# Substitutions in a minibinder against a Morganellaceae phage tail assembly protein

The starting design was a helical minibinder of 75 residues that laid its second helix across the target, a phage tail assembly protein from Morganellaceae. All structures and binding outcomes here are predictions, with no experimental measurements behind them.

Target sequence, possibly a single domain: MEKTKVVQLSKPIESNDGKEVYTEIHLHEPALIEVEQFYDAQAKSPNSSLPAMRLLIALVSNIPESVLKKMAITDFNVCREYLLVFLSGNPDFSSGSD

Starting design: NKYEEILAILAIIKKKLEPLIKIVEEQWEKAKKAGASEEEVKALQMASLYLRDLKDEVAEAEQKVEKAKAEEEAQ

A model of the two together, with the target as the first chain:
């Protein structure tokens, strides 16, 4: 699995003031502390993993959550699939399956 | 009028957030270069992301108040 990934967005996302504009998202393999933050957020939102995954994407891309909320869901799922490989803890998931 | 007072308050908040974000980002970069603990580096990044998110929410609030003001003036 790549230690970094660049996700080309199907449409640009930007901050509400237009000062931060992104056409792609740069993700890196999460460190343990970032994974801990993901599980902490998951515990606070037990009915949906979307808020926790959005936070993890923010931590590994350095893009604020308010901007990430504007992603097309298909772009979000590309980020999610990359990051889920590192969260599985199962050696057989090294291939990046969802 | 009430909209102008709200906008003035929001502008003050945004003005205070900008240098705070700069300070936190500078501290984050200094911590990375100094080889600070992963915990310290991540806490500073999280503070930066939180403040940037808050600034963006203030910008959204400004847009909503501007819209309300424009609608009232069109009556």
């Amino acid at each position: 699995m790549e230690k970094t990934k660049v996700v080309q967005l199907s449409k640009p996302i930007e901050s509400n003031d237009g000062k931060e504009v992104y056409t792609e998202i740069h993700l890196h393999e999460p460190a343990l502390i970032e994974v801990e933050q993901f599980y902490d957020a998951q515990a606070k939102s037990p009915n949906s993993s979307l808020p926790a995954m959005r936070l993890l994407i923010a931590l590994v891309s350095n893009i604020p959550e308010s901007v990430l909320k504007k992603m097309a869901i298909t772009d979000f799922n590309v980020c999610r699939e990359y990051l889920l490989v590192f969260l599985s803890g199962n050696p057989d998931f090294s291939s990046g399956s969802d | 009028n009430k909209y102008e007072e709200i906008l003035a308050i929001l502008a003050i908040i945004k003005k205070k957030l900008e240098p705070l974000i700069k300070i936190v980002e500078e501290q984050w970069e200094k911590a990375k270069k100094a080889g600070a603990s992963e915990e310290e580096v991540k806490a500073l990044q999280m503070a930066s992301l939180y403040l940037r998110d808050l600034k963006d929410e203030v910008a959204e609030a400004e847009q909503k108040v501007e819209k309300a003001k424009a609608e009232e003036e069109a009556q």

Binder Lys42, Met46 and Leu49 covered a stretch that included target Ile33, Gln37, Leu59 and Ile63. Further along, binder Arg52 paired with target Glu20, and binder Asp56 lay between target Asn16 and Ser66. From the first helix, Glu18 and Trp28 reached target Lys19 and Asn62, respectively.

## Trial 1: E38F and Q45R

Together, E38F and Q45R were expected to weaken the complex greatly. Binder Glu38 had only grazed target Ile33, while binder Gln45 had hydrogen-bonded to target Asn62 and the Leu59 backbone. The variant could not be placed reliably, and neither substitution could be blamed alone.

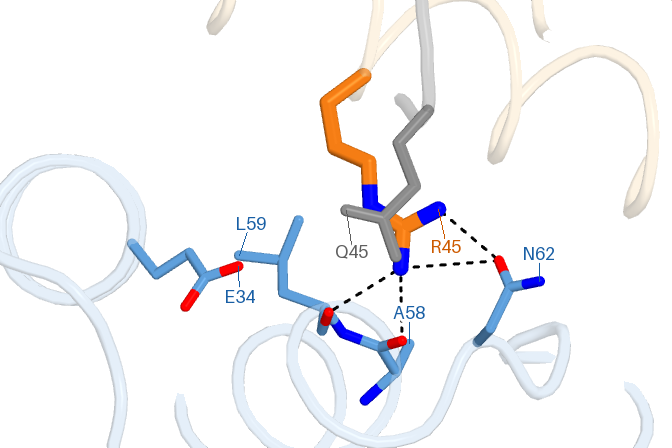
Q45R, with the old side chain gray, the new one orange, and target Glu34, Ala58, Leu59 and Asn62 blue. Here and below, any dashes link polar atoms that lie close in one sampled model; only those that persist from model to model count as bonds in the text.

## Trial 2: D56Q and A59N

Under D56Q and A59N, predicted binding was worse. Binder Gln56 kept the hydrogen bonds involving backbone but lost those to the side chains of target Asn16 and Ser66, while binder Asn59 made little contact. The longer glutamine may have fitted poorly, though its effect was not isolated.

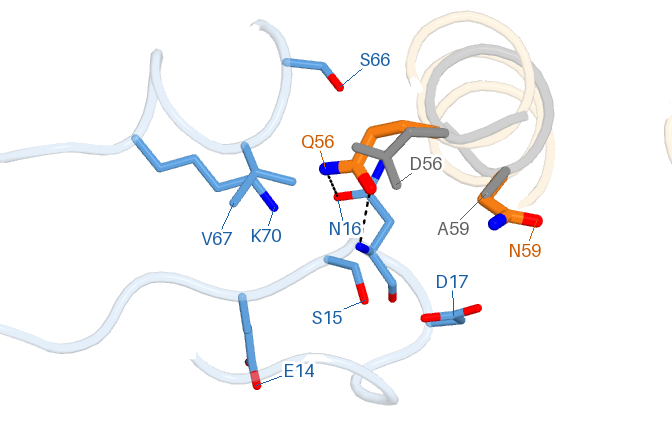
D56Q and A59N with target Glu14, Ser15, Asn16, Asp17, Ser66, Val67 and Lys70.

## Trial 3: Q63E

With Q63E, modelled binding deteriorated relative to the incumbent, still the starting design. Binder Gln63 had hydrogen-bonded to the backbone of target Asn16, whereas glutamate found no lasting contact. An amide can donate a hydrogen bond and a carboxylate cannot, which probably explained the loss.

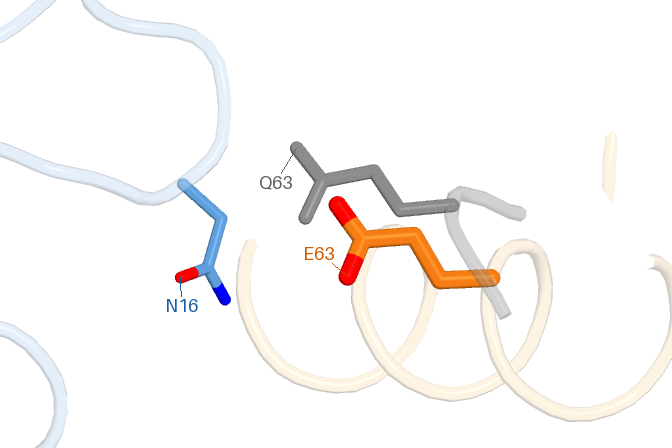
Q63E beside target Asn16.

## Trial 4: L49M

L49M was expected to weaken the complex severely. Binder Leu49 had nestled against target Leu59, Asn62, Ile63 and Pro64, and methionine gave no dependable binding arrangement. Since both are hydrophobic, the site seemed to need leucine's branched shape.

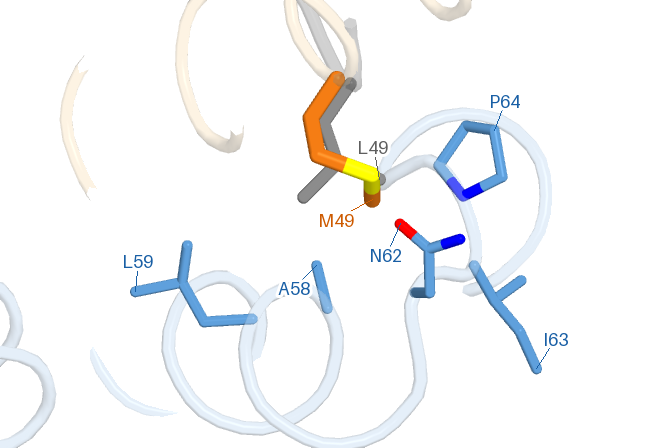
L49M among target Ala58, Leu59, Asn62, Ile63 and Pro64.

## Trial 5: Q75N

Under Q75N, computed binding was essentially unaffected. Neither amide, at the binder's C-terminus, held any contact with the target.

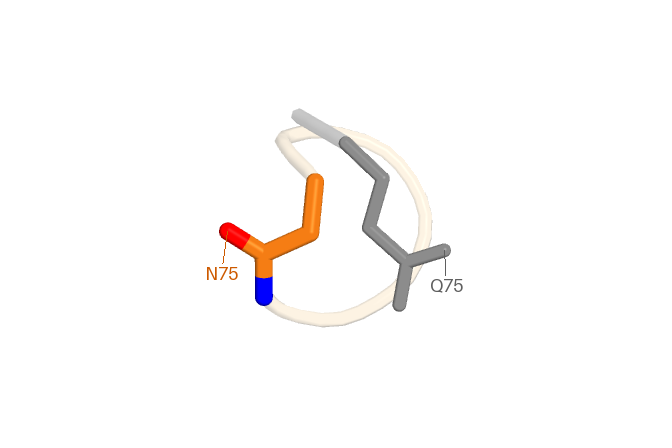
Q75N, with no target residue near enough to draw.

## Trial 6: I9T

With I9T, predicted binding stayed about level with the incumbent. This position in the binder's first helix engaged the target with neither side chain.

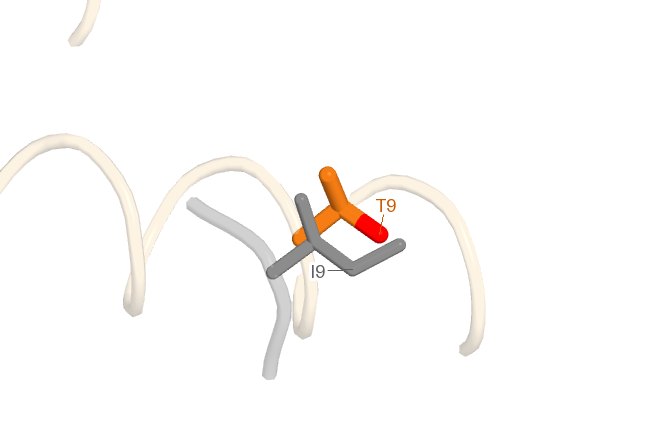
I9T, with no target residue in range.

## Trial 7: R52W

R52W was expected to leave the complex far weaker. Binder Arg52 had formed a salt bridge with target Glu20, hydrogen-bonded to target Tyr22 and the Asn62 backbone, and rested on target Pro64. The variant had no convincing placement, plausibly because a rigid, neutral indole could not reproduce that network.

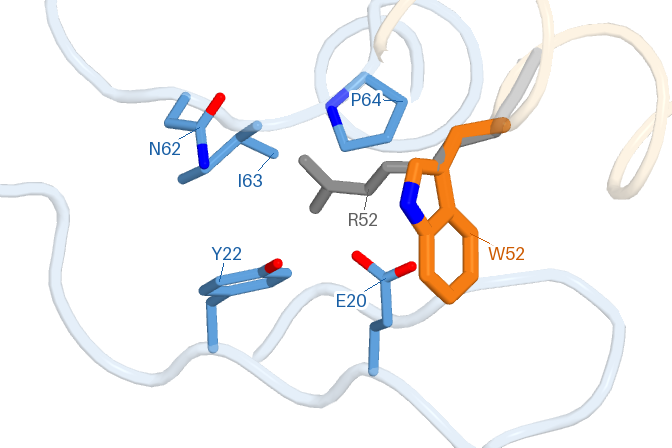
R52W laid onto the earlier design's pose, with target Glu20, Tyr22, Asn62, Ile63 and Pro64.

## Trial 8: D53S

Under D53S, predicted binding was better, and the variant became the incumbent. Binder Ser53 kept the hydrogen bond to the backbone of target Ser66 but lost the one to its side chain. A close approach of like charges, binder Asp56 and target Asp17, also disappeared. Shedding negative charge near target Glu65 may have outweighed the lost bond.

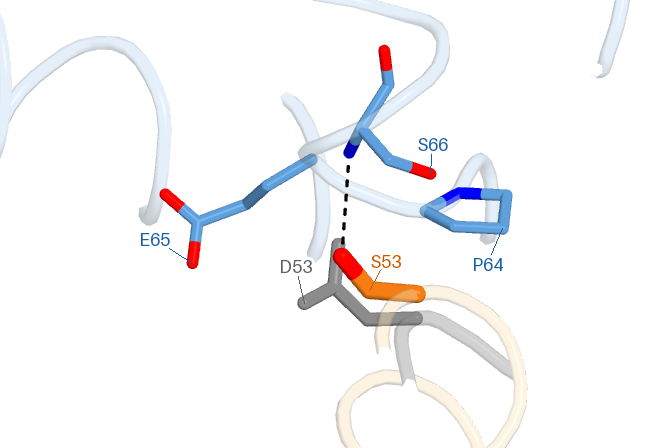
D53S beside target Pro64, Glu65 and Ser66.

## Trial 9: A59V

With A59V, modelled binding improved on the incumbent, and the substitution was carried forward. Binder Ala59 had merely brushed target Asn16, while valine lay against both Asn16 and Asp17. Its extra methyl groups probably filled a gap beside this target loop.

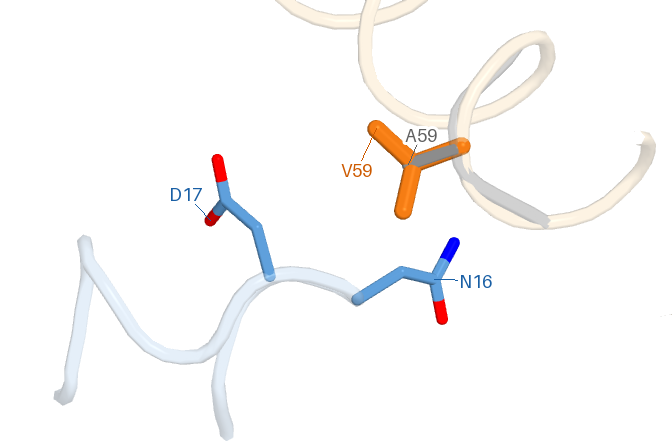
A59V beside target Asn16 and Asp17.

## Trial 10: K14R and A43S

K14R and A43S were expected to leave the complex much as it was, and were not kept. Neither binder position made persistent contact with the target before or after.

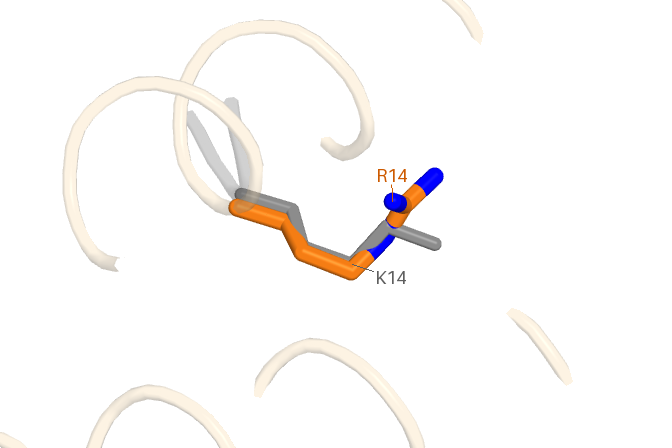
K14R, with no target residue close enough to show.

## Trial 11: K42L and K69Q

Under K42L and K69Q, computed binding was better, and both joined the incumbent. Binder Leu42 gave up lysine's salt bridge to target Glu34, stayed against target Ile33, and reached target Gln37 and Leu59. Binder position 69 had no stable contact in either form. Hydrophobic packing by leucine was the likelier cause, but the substitutions were not tested separately.

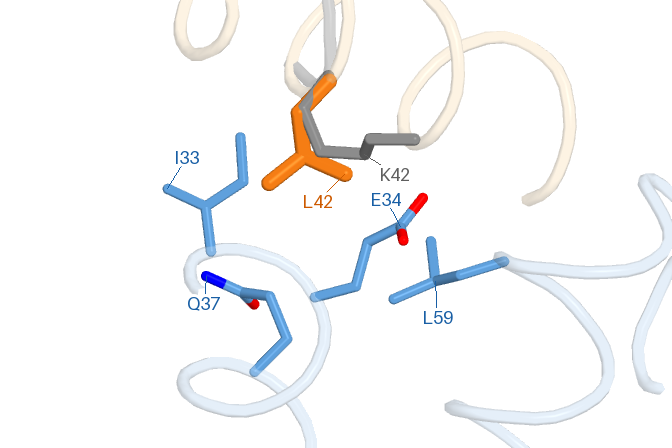
K42L with target Ile33, Glu34, Gln37 and Leu59.

## Trial 12: L42F

With L42F, predicted binding fell below the incumbent's. The ring kept leucine's partners and added target Glu34, but the incumbent's salt bridge between binder Asp56 and target Lys70 was lost. The greater bulk may have shifted the helix.

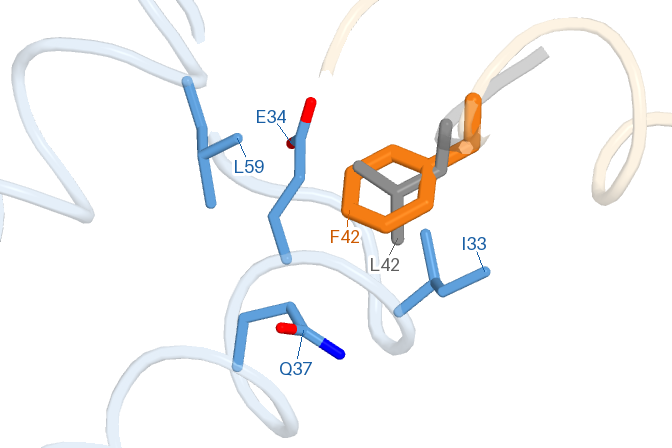
L42F with target Ile33, Glu34, Gln37 and Leu59.

## Trial 13: E38W and Q63N

E38W and Q63N were expected to weaken the complex. Binder Trp38 settled against target Ile33, but the shorter binder Asn63 lost the hydrogen bond to the target Asn16 backbone, and binder Met46 parted from target Leu59. The missing bond echoed trial 3, although either substitution could have contributed.

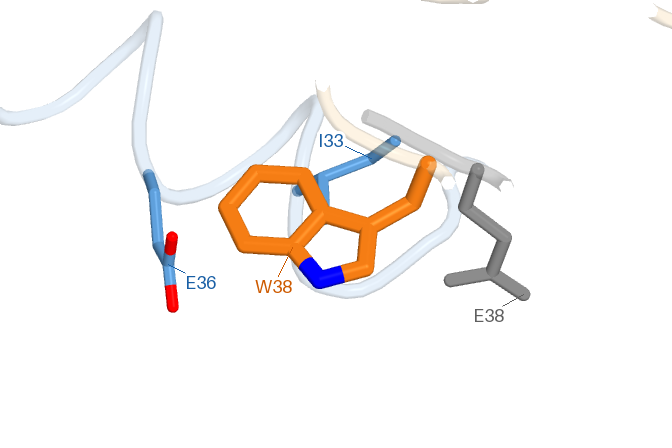
E38W near target Ile33 and Glu36.

## Trial 14: E60D

Under E60D, modelled binding was about the same, and glutamate stayed. Either acid at this binder position only skimmed target Asn16.

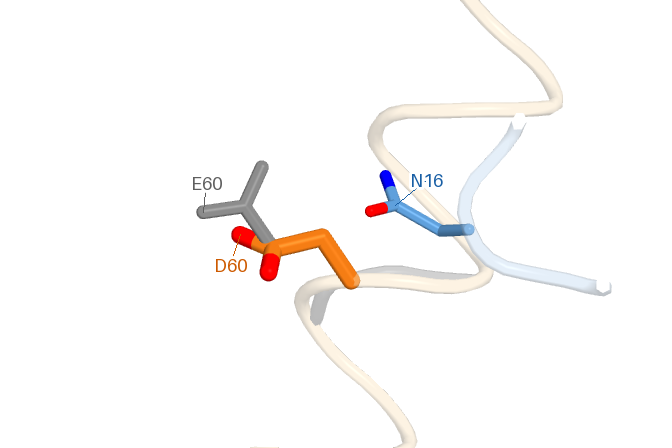
E60D near target Asn16.

## Trial 15: Q45W

With Q45W, computed binding remained close to the incumbent's, and the substitution was not adopted. Binder Trp45 preserved the hydrogen bond to the target Leu59 backbone and leaned on target Leu59 and Asn62. Binder Arg52 traded its bond with target Tyr22 for one with Asn62, while binder Trp28 and Leu49 lost contact with target Asn62 and Ile63, respectively. Gains and losses apparently cancelled.

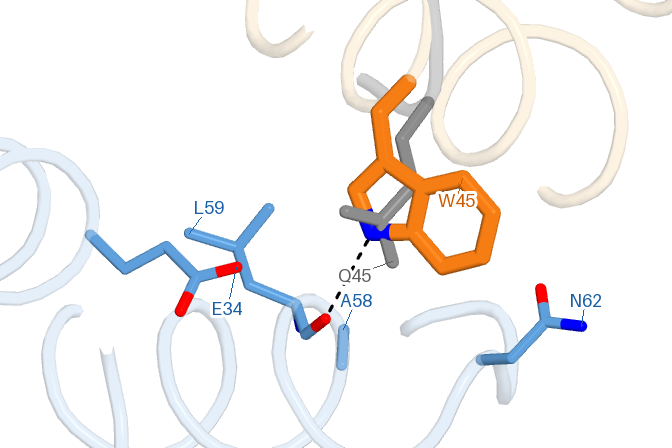
Q45W with target Glu34, Ala58, Leu59 and Asn62.

## Trial 16: V59A

The reversion V59A was expected to weaken the complex. Binder Ala59 lost valine's packing against target Asn16 and Asp17, retaining only a faint touch on the former. This supported the gap-filling interpretation of trial 9.

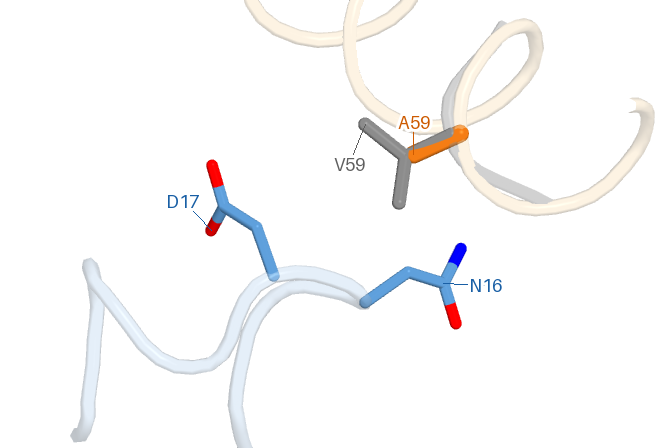
V59A beside target Asn16 and Asp17.

## Trial 17: S53K

Under S53K, predicted binding was largely unaffected, and serine stayed. Binder Lys53 rested against target Ser66 without the backbone hydrogen bond, and binder Asp56 lost its salt bridge to target Lys70. The contacts did not explain why this cost so little, but the result fitted the idea that removing the acid mattered more than adding serine.

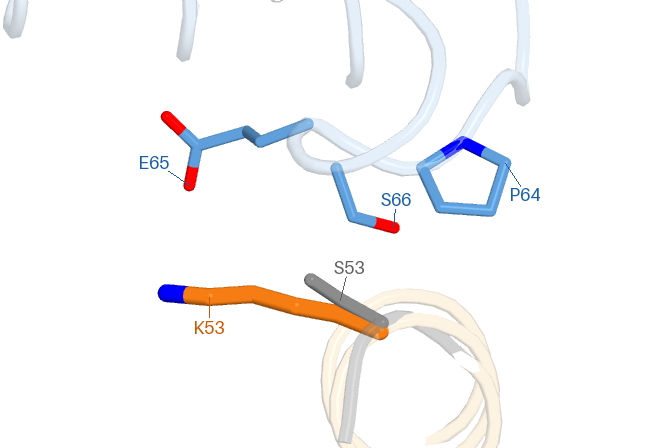
S53K beside target Pro64, Glu65 and Ser66.

## The final design

The best design carried K42L, D53S, A59V and K69Q. It was predicted to bind far better than the starting design, with a confidently modelled interface.

Final sequence: NKYEEILAILAIIKKKLEPLIKIVEEQWEKAKKAGASEEEVLALQMASLYLRSLKDEVVEAEQKVEKAQAEEEAQ

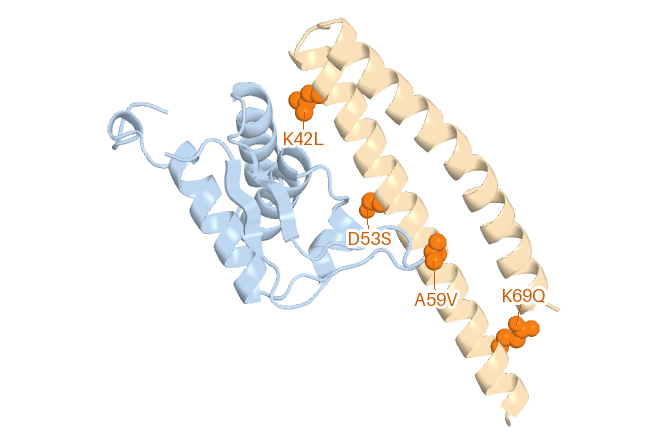
The final complex, with the target pale blue, the binder pale orange and the side chains that differ from the start as orange spheres.

## What this target wants from a binder

The predictions favored an interface carried by the binder's second helix. At one end they preferred branched aliphatic side chains: binder Leu42 against target Ile33, Gln37 and Leu59, and binder Leu49 against target Leu59 and Ile63. Between them, binder position 45 accepted glutamine or tryptophan, both able to donate a hydrogen bond to the target backbone.

Toward the target's polar loops, the predictions favored binder Arg52 for its network around target Glu20, and a non-acidic residue at binder position 53. Around target Asn16, they favored the binder's short, hydrogen-bonding Asp56, a valine at 59 for packing, and the long amide of Gln63.

The binder residues most clearly disfavored were methionine at 49 and tryptophan at 52, followed by phenylalanine at 42, aspartate at 53, alanine at 59 and glutamate at 63. E38F with Q45R was strongly disfavored as a pair, while D56Q with A59N and E38W with Q63N were smaller setbacks. Trials confined to positions off the interface made little predicted difference.